# Nanobody substitutions against a streptococcal DUF6287 protein

The target was a DUF6287 domain-containing protein from Streptococcus: MGKRCYVWSGALQAKSVYDYEQQSVNDIDLSAISKGNYESLVGTWRNGKGDTLVIQADGYVVSTVSGRIGEESLGGAFRYESDGIPYIGMSNGYTGGLIALLKIGFKTEDDNSDTSKPRIVPTQNGVYNLPSDVYYYHQ

The starting binder was a 113-residue nanobody: EVQLVESGGGVVQPGGSLRLSCVASRITVSTLFIAWYRQTPGNQRDWLATIFSNGRTKYADSVKGRFTVSRDNAKNTVYLQMNSLRPEDTALYYCRDLFWQYWGQGTLVTVSS

Modelled complex:
């Protein structure tokens, strides 16, 4: 992954457990998100550094990162990468990046997060061996 | 492969109007964040406007009030309506998926008397 990580990829299946309508009400709903329904992301997400993302149902986001407030929108680049990790775009309209969407129980290589909870993580270089304090958890 | 093709450029007098088109193929345009840019020789490309997948729009200060971006889902097309054109709007205009790094050929707009 040497460039910004967006690529048109064939669909990789979510875990089969979720294909049987076992979507937890407290979990990220990847199928809905792929269709522009962000209800499972609504609310406040906070990482270990105290940064926040406040997400509204229409995908509007107010971020606070290192004390700086930003306004963003979700959408645009929903896809699975070749490693099976789902991402969505987030942008202020001028610049943008990707957010990894990690469901309950999904584990990445060298995962330092609490995998018993859904988490999201903005990233430019995938989710390789990230510090534990960069993962955002729903509040 | 996703393709976005610009068209609708031409020659127009100052104060005139022109509508550019950005036609998407192999993807539904309402799933994209589409941004418009322009470039004059010897300069970097300047961001002008974005339409988000939810239909919200943002504009650079230099074009706010004169340019409007819109989307027609039935035609899988994003438009840039340019009004009150000025000679300094002369440029090659591009549309791009905000998260895609490649540029098309663009469409040339010339504003001159």
């Amino acid at each position: 992954m040497g460039k910004r990580c967006y690529v048109w990829s064939g669909a990789l299946q979510a875990k089969s457990v979720y294909d049987y309508e076992q979507q937890s009400v407290n979990d990220i709903d990847l199928s809905a998100i792929s269709k522009g329904n962000y209800e499972s992301l609504v609310g406040t997400w906070r990482n270990g550094k105290g940064d926040t993302l406040v997400i509204q149902a229409d995908g509007y986001v107010v971020s606070t990162v290192s004390g700086r407030i930003g306004e963003e929108s979700l959408g645009g680049a929903f896809r699975y990468e070749s490693d099976g990790i789902p991402y969505i775009g987030m942008s202020n309209g001028y610049t943008g990046g990707l957010i990894a969407l990690l469901k309950i129980g999904f584990k990445t290589e060298d995962d330092n997060s609490d995998t018993s909870k859904p988490r999201i993580v903005p990233t430019q270089n995938g989710v390789y061996n990230l510090p534990s304090d960069v993962y955002y958890y729903h509040q | 492969e996703v393709q976005l093709v610009e068209s609708g450029g031409g020659v127009v007098q100052p104060g005139g109007s022109l509508r550019l088109s950005c036609v998407a193929s192999r993807i539904t345009v309402s799933t994209l964040f589409i941004a418009w840019y322009r470039q004059t020789p010897g300069n970097q490309r300047d961001w002008l406007a974005t339409i988000f997948s939810n239909g919200r729009t943002k504009y650079a200060d230099s074009v706010k009030g004169r340019f409007t971006v819109s989307r027609d889902n039935a035609k899988n097309t994003v438009y840039l309506q340019m009004n009150s054109l000025r000679p300094e709007d002369t440029a090659l205009y591009y549309c791009r998926d905000l998260f895609w790094q490649y540029w098309g050929q663009g469409t040339l707009v010339t504003v001159s008397s």

The site comprised target strands around residues 5–7, 73–80, 89–91 and 96–98, with adjoining loops at 2–4 and 92–95. It was rich in glycine, which leaves backbone accessible, and included the aromatics Phe78, Tyr80 and Tyr94. Numbering is sequential along each chain rather than by an antibody scheme.

All structures and outcomes here were computed from modelled interfaces, not measured. The starting nanobody could not be placed reliably on the target. Each trial was compared with the parent sequence, the best design up to that point.

Trial 1. Thr28Asn and Thr31Gly in CDR1, with Lys58Leu in CDR2, made predicted binding much stronger and gave a well-defined complex. Gly31 hydrogen-bonded, backbone to backbone, with target Gly76 and Ala77, an approach that losing the side chain may have eased. Leu58 lay against target Tyr94, a suitable partner for a hydrophobic group, while Asn28 made no lasting contact. No substitution could be credited alone, and all three entered the parent sequence.

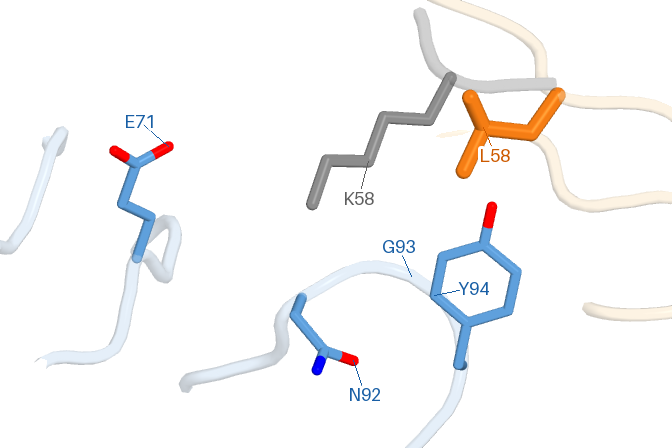
Lys58Leu near target Glu71, Asn92, Gly93 and Tyr94, with the old side chain gray, the new one orange and target residues blue. Here and below, any dashes link polar atoms that lie close in one sampled model; some don't hold up in repeat predictions, and the text doesn't count them.

Trial 2. Arg26Asp and Leu32Val, both in CDR1, gave a poorer predicted binder. Arg26 had only grazed target Arg79, and Asp26 formed a backbone hydrogen bond to it. The shorter Val32 lost leucine's marginal contact with target Ala77, and binder Leu58 came away from target Tyr94. The lost packing may have outweighed the new bond, and the parent sequence stayed.

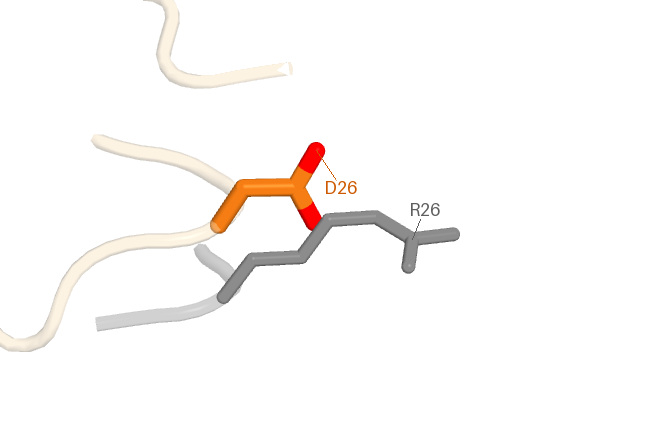
Arg26Asp, with no target residue close enough to be drawn.

Trial 3. With Asn28Thr in CDR1 and Leu98Glu in CDR3, the design ranked far lower and was dropped. Asn28 had held no stable contact, whereas binder Leu98 had rested on target Gly93. The variant had no dependable pose to inspect, but a carboxylate would plausibly fit badly where leucine had covered uncharged backbone.

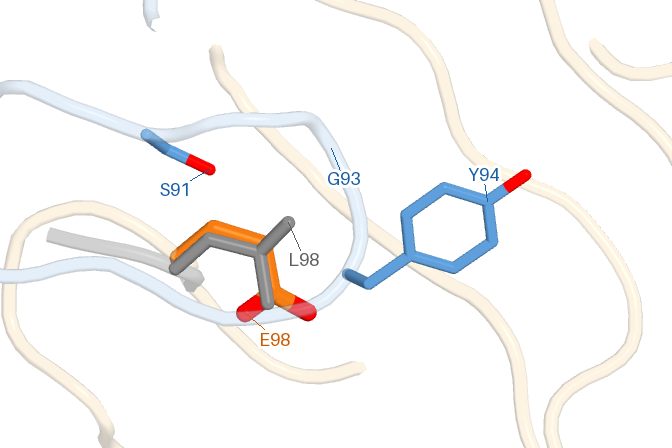
Leu98Glu laid onto the parent's pose, beside target Ser91, Gly93 and Tyr94.

Trial 4. Gly31Glu and Phe33Thr in CDR1 greatly weakened predicted binding, leaving the nanobody's placement uncertain. Gly31 had bonded to the backbone of target Gly76 and Ala77, and Phe33 had covered target Ser73, Gly75 and Ser91. Glutamate may have crowded that close approach, and threonine probably could not replace a broad ring over such small residues. Neither was kept.

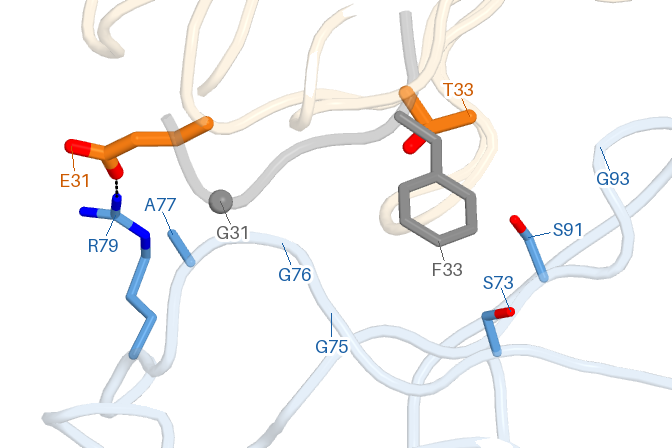
Gly31Glu and Phe33Thr near target Ser73, Gly75, Gly76, Ala77 and Ser91.

Trial 5. Leu58Lys in CDR2 and Gln101Gly in CDR3 produced a much poorer predicted binder. The restored lysine traded packing on target Tyr94 for a hydrogen bond to the backbone of target Asn92. Glycine forfeited Gln101's hydrogen bond to the backbone of target Gly96. Either loss could have been responsible, and the parent sequence stood.

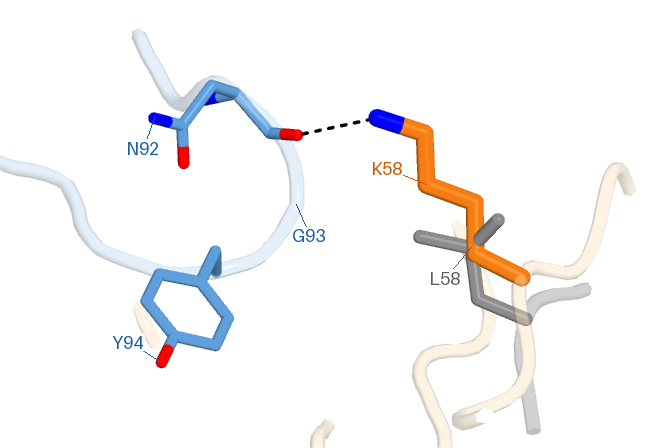
Leu58Lys beside target Asn92, Gly93 and Tyr94.

Trial 6. Gly31Tyr and Leu32Ala in CDR1, with Ser53Asp in CDR2, ranked far lower, and no convincing complex emerged. Leu32 had only brushed target Ala77, and Ser53 the target stretch from Leu74 to Gly76. As in trial 4, a large side chain at 31 may have obstructed the backbone pairing, although a charge at 53 could also have hurt. All three were discarded.

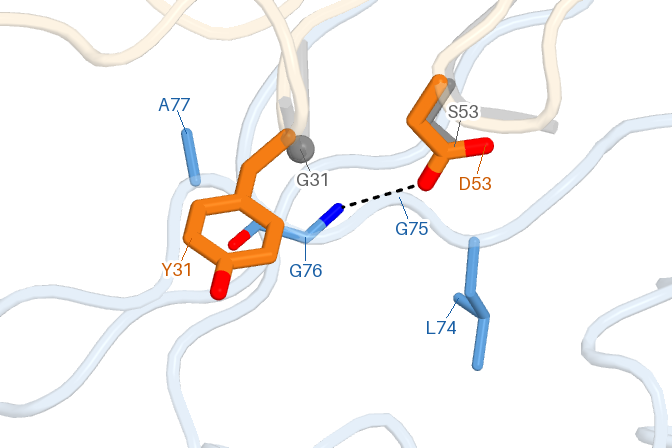
Gly31Tyr and Ser53Asp near target Leu74, Gly75, Gly76 and Ala77.

Trial 7. Val29Ile in CDR1 and Trp100Phe in CDR3 strengthened predicted binding. Neither residue at 29 touched the target consistently. Trp100 had packed against target Ala77, Arg79 and Leu98 and hydrogen-bonded to Glu81. The smaller Phe100 instead sat among target Cys5, Phe78, Tyr80 and Leu98, a more hydrophobic setting that seemed to suit a ring with no polar group. In CDR1, Ile27 now met target Cys5 and Asn28 met target Val7, although Arg26 came near the like-charged target Arg4. The contacts pointed to Phe100, but an indirect effect of Ile29 remained possible. Both joined the parent sequence.

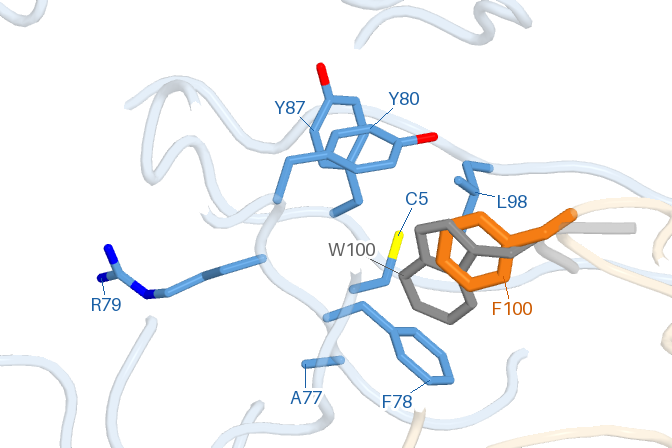
Trp100Phe among target Cys5, Ala77, Phe78, Arg79, Tyr80 and Leu98.

Trial 8. Leu32Thr in CDR1 and Leu98Ser in CDR3 left predicted binding far weaker, with no reliable pose. In the new parent, Leu32 packed against target Phe78, while binder Leu98 covered target Gly93 and Tyr94 and paired its backbone with Gly97. Small hydroxyl side chains presumably offered these aromatics too little nonpolar surface. Both leucines were retained.

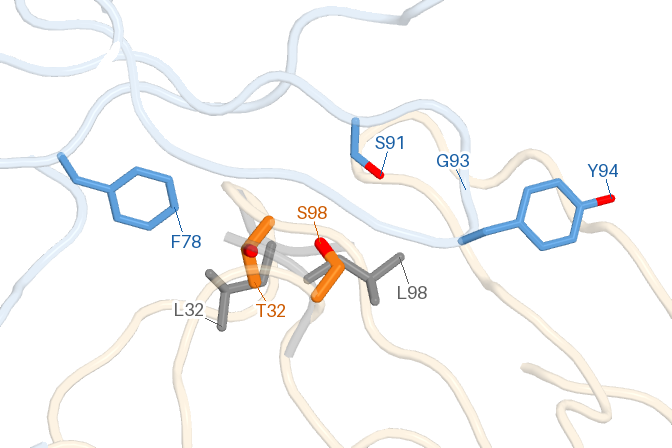
Leu98Ser and Leu32Thr laid onto the parent's pose, near target Phe78, Gly93 and Tyr94.

Trial 9. Asn28Thr and Phe33Asp in CDR1, with Phe100Trp in CDR3, ranked lower, and the nanobody shifted on the target. Thr28 lost target Val7, and Asp33 exchanged broad packing for a hydrogen bond to target Ser91. Trp100 returned to its earlier partners, and binder Ile27 and Leu32 left target Cys5 and Phe78. There were gains, with binder Gly31 and Tyr37 bonding to the backbone of target Ala77 and Tyr94, respectively, and binder Phe52 meeting target Asn92. These apparently did not make up for the lost packing, and the parent sequence remained.

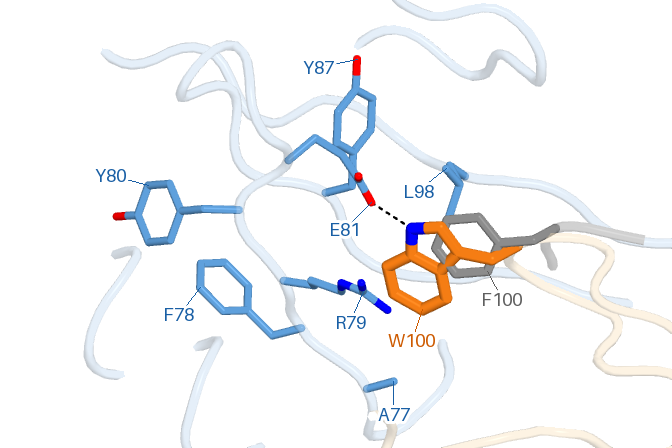
Phe100Trp near target Ala77, Phe78, Arg79, Tyr80, Glu81 and Leu98.

Trial 10. Ile27Gly in CDR1 and Ser53Tyr in CDR2 made a far poorer predicted binder that could not be placed with confidence. Glycine removed the side chain that had leaned on target Cys5 and may have loosened the loop. Ser53 had skimmed target Gly75 and Gly76, where tyrosine perhaps lacked room. Neither was carried forward.

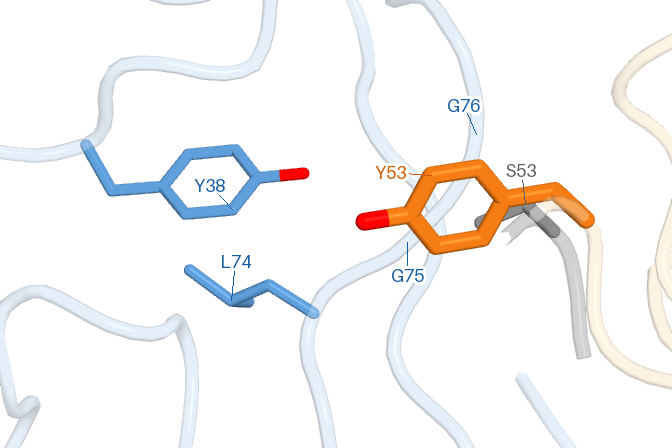
Ser53Tyr near target Tyr38, Leu74, Gly75 and Gly76.

Trial 11. After Ile27Ala and Leu32Asp in CDR1 and Phe99Leu in CDR3, predicted binding was much weaker. Phe99 had spread across target Gly75, Phe78, Gly89, Met90, Ser91 and Leu98, whereas leucine reached only Gly89. Ala27 lost target Cys5, and Asp32 swapped packing on target Phe78 for a salt bridge to Arg79. Binder Phe100 also left Cys5 and picked up Arg79, while Asn28 left target Val7. Neither the salt bridge nor the separation of binder Arg26 from target Arg4 seemed to offset so much lost packing, and the variant was set aside.

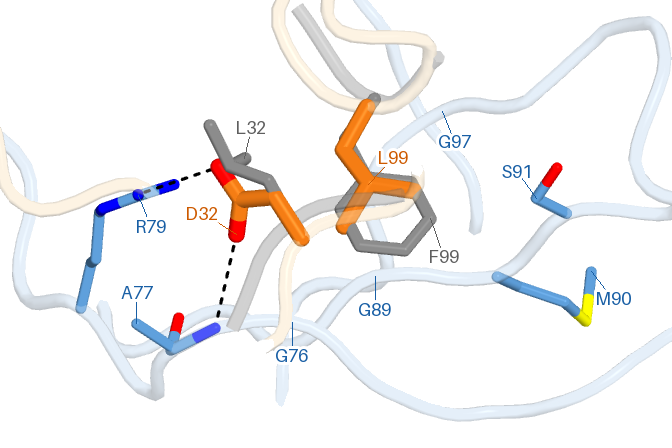
Phe99Leu and Leu32Asp near target Arg79, Gly89, Met90 and Ser91.

Trial 12. Ile27Asp and Phe33Trp in CDR1, with Leu98Ile in CDR3, ranked far lower and yielded no trustworthy pose. Aspartate put a charge where isoleucine had met target Cys5. The other changes stayed hydrophobic but altered shape, with a larger ring at the position facing target Ser73 to Gly75, and a β-branched residue at the one facing Gly93 and Tyr94. Their effects could not be separated, and none was adopted.

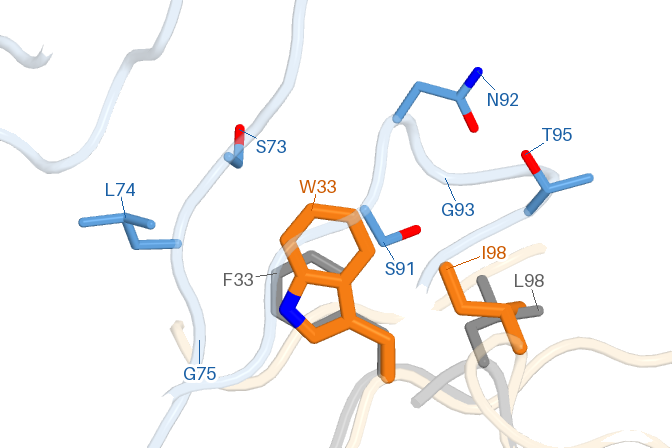
Phe33Trp and Leu98Ile laid onto the parent's pose, near target Ser73, Gly75, Ser91 and Gly93.

Trial 13. Leu98Glu and Phe100Tyr, both in CDR3, sharply weakened predicted binding, and the complex was again ill-defined. As in trial 3, glutamate replaced the leucine covering target Gly93. Tyrosine added a hydroxyl to the ring that had nestled by target Phe78 and Tyr80, possibly at a desolvation cost, though the glutamate alone might explain the result. The parent sequence was unchanged.

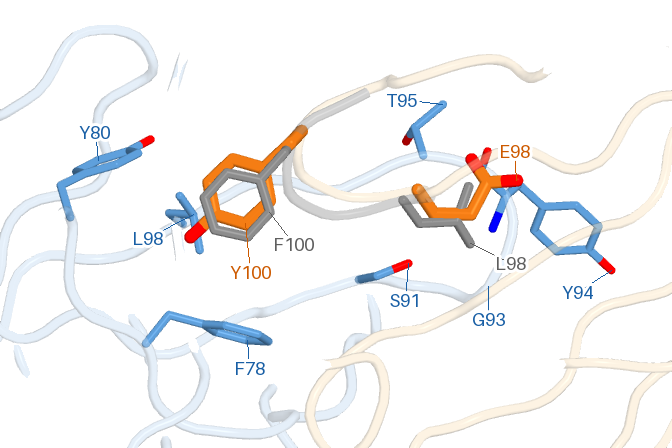
Phe100Tyr and Leu98Glu laid onto the parent's pose, near target Phe78, Tyr80, Gly93 and Tyr94.

Trial 14. Phe99Thr and Tyr102Phe in CDR3 gave a much poorer predicted binder with no settled pose. Threonine, like leucine in trial 11, probably could not fill the space Phe99 had occupied over target Gly75 and Gly89. Tyr102 had hydrogen-bonded to the backbone of target Lys3, and phenylalanine lacks the hydroxyl that likely made this bond. Both were rejected.

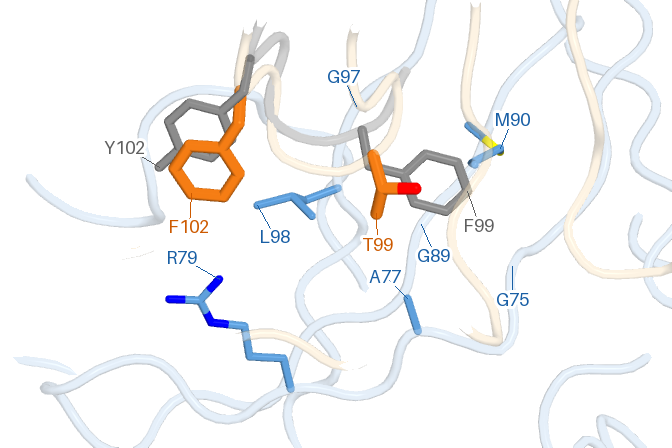
Phe99Thr and Tyr102Phe, shown with target Gly75, Gly89, Met90 and Leu98.

Trial 15. Arg26Lys in CDR1, with Phe52Val and Ser53Ala in CDR2, ranked far lower, and the nanobody's position became uncertain. Lysine preserved the positive charge that had lain near target Arg4, and Ser53 had made only slight contact. The likeliest loss was therefore the Phe52 ring, which had covered target Ser73 and Gly93. The parent sequence was kept.

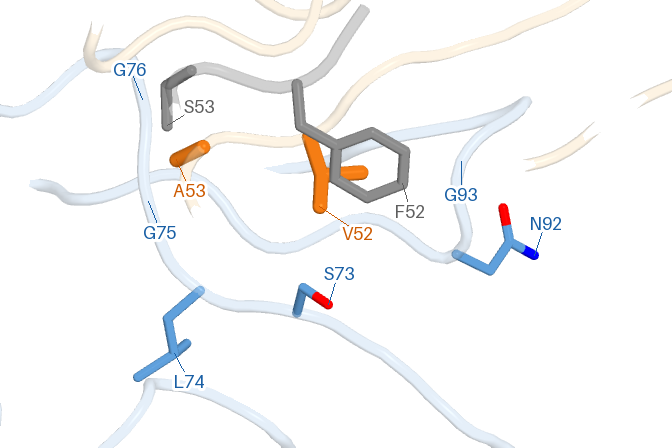
Phe52Val and Ser53Ala near target Ser73, Gly75, Gly76 and Gly93.

The best design came from trial 7 and carried Thr28Asn, Val29Ile, Thr31Gly, Lys58Leu and Trp100Phe. It ranked far higher than the start and had a confidently modelled interface.

Its sequence was: EVQLVESGGGVVQPGGSLRLSCVASRINISGLFIAWYRQTPGNQRDWLATIFSNGRTLYADSVKGRFTVSRDNAKNTVYLQMNSLRPEDTALYYCRDLFFQYWGQGTLVTVSS

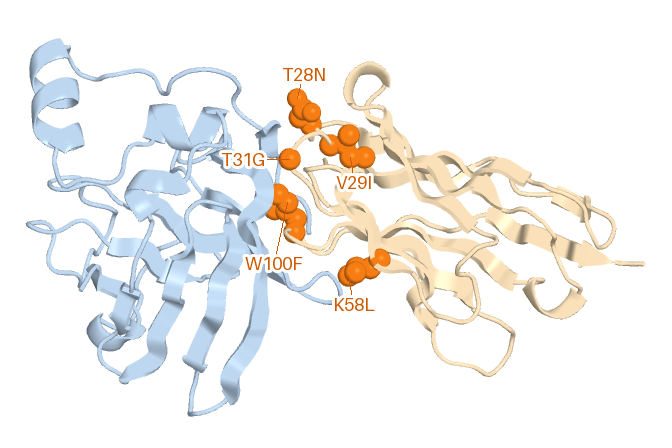
The final complex, with the target pale blue, the binder pale orange and side chains differing from the start as orange spheres.

Every trial combined substitutions, so the preferences of individual positions are inferences. The predictions favored broad hydrophobic cover of this glycine-rich surface. In CDR3, that meant Phe99 over target Gly75, Gly89 and their neighbors, Phe100 against target Cys5, Phe78 and Tyr80, and binder Leu98 on target Gly93 and Tyr94. Binder Phe33 and Phe52 covered the region around target Ser73, while Leu58 and framework Trp47 met target Tyr94. Binder Ile27, Asn28 and Leu32 extended the packing to target Cys5, Val7 and Phe78, respectively.

The favored hydrogen bonds went to target backbone: from binder Gly31 to Gly76, Thr50 to Gly93, Leu98 to Gly97, Gln101 to Gly96 and Tyr102 to Lys3. The predictions argued against bulky side chains at binder positions 31 and 53, acidic residues at the hydrophobic contacts, and smaller replacements for the phenylalanines, even where a variant gained a hydrogen bond or salt bridge in exchange.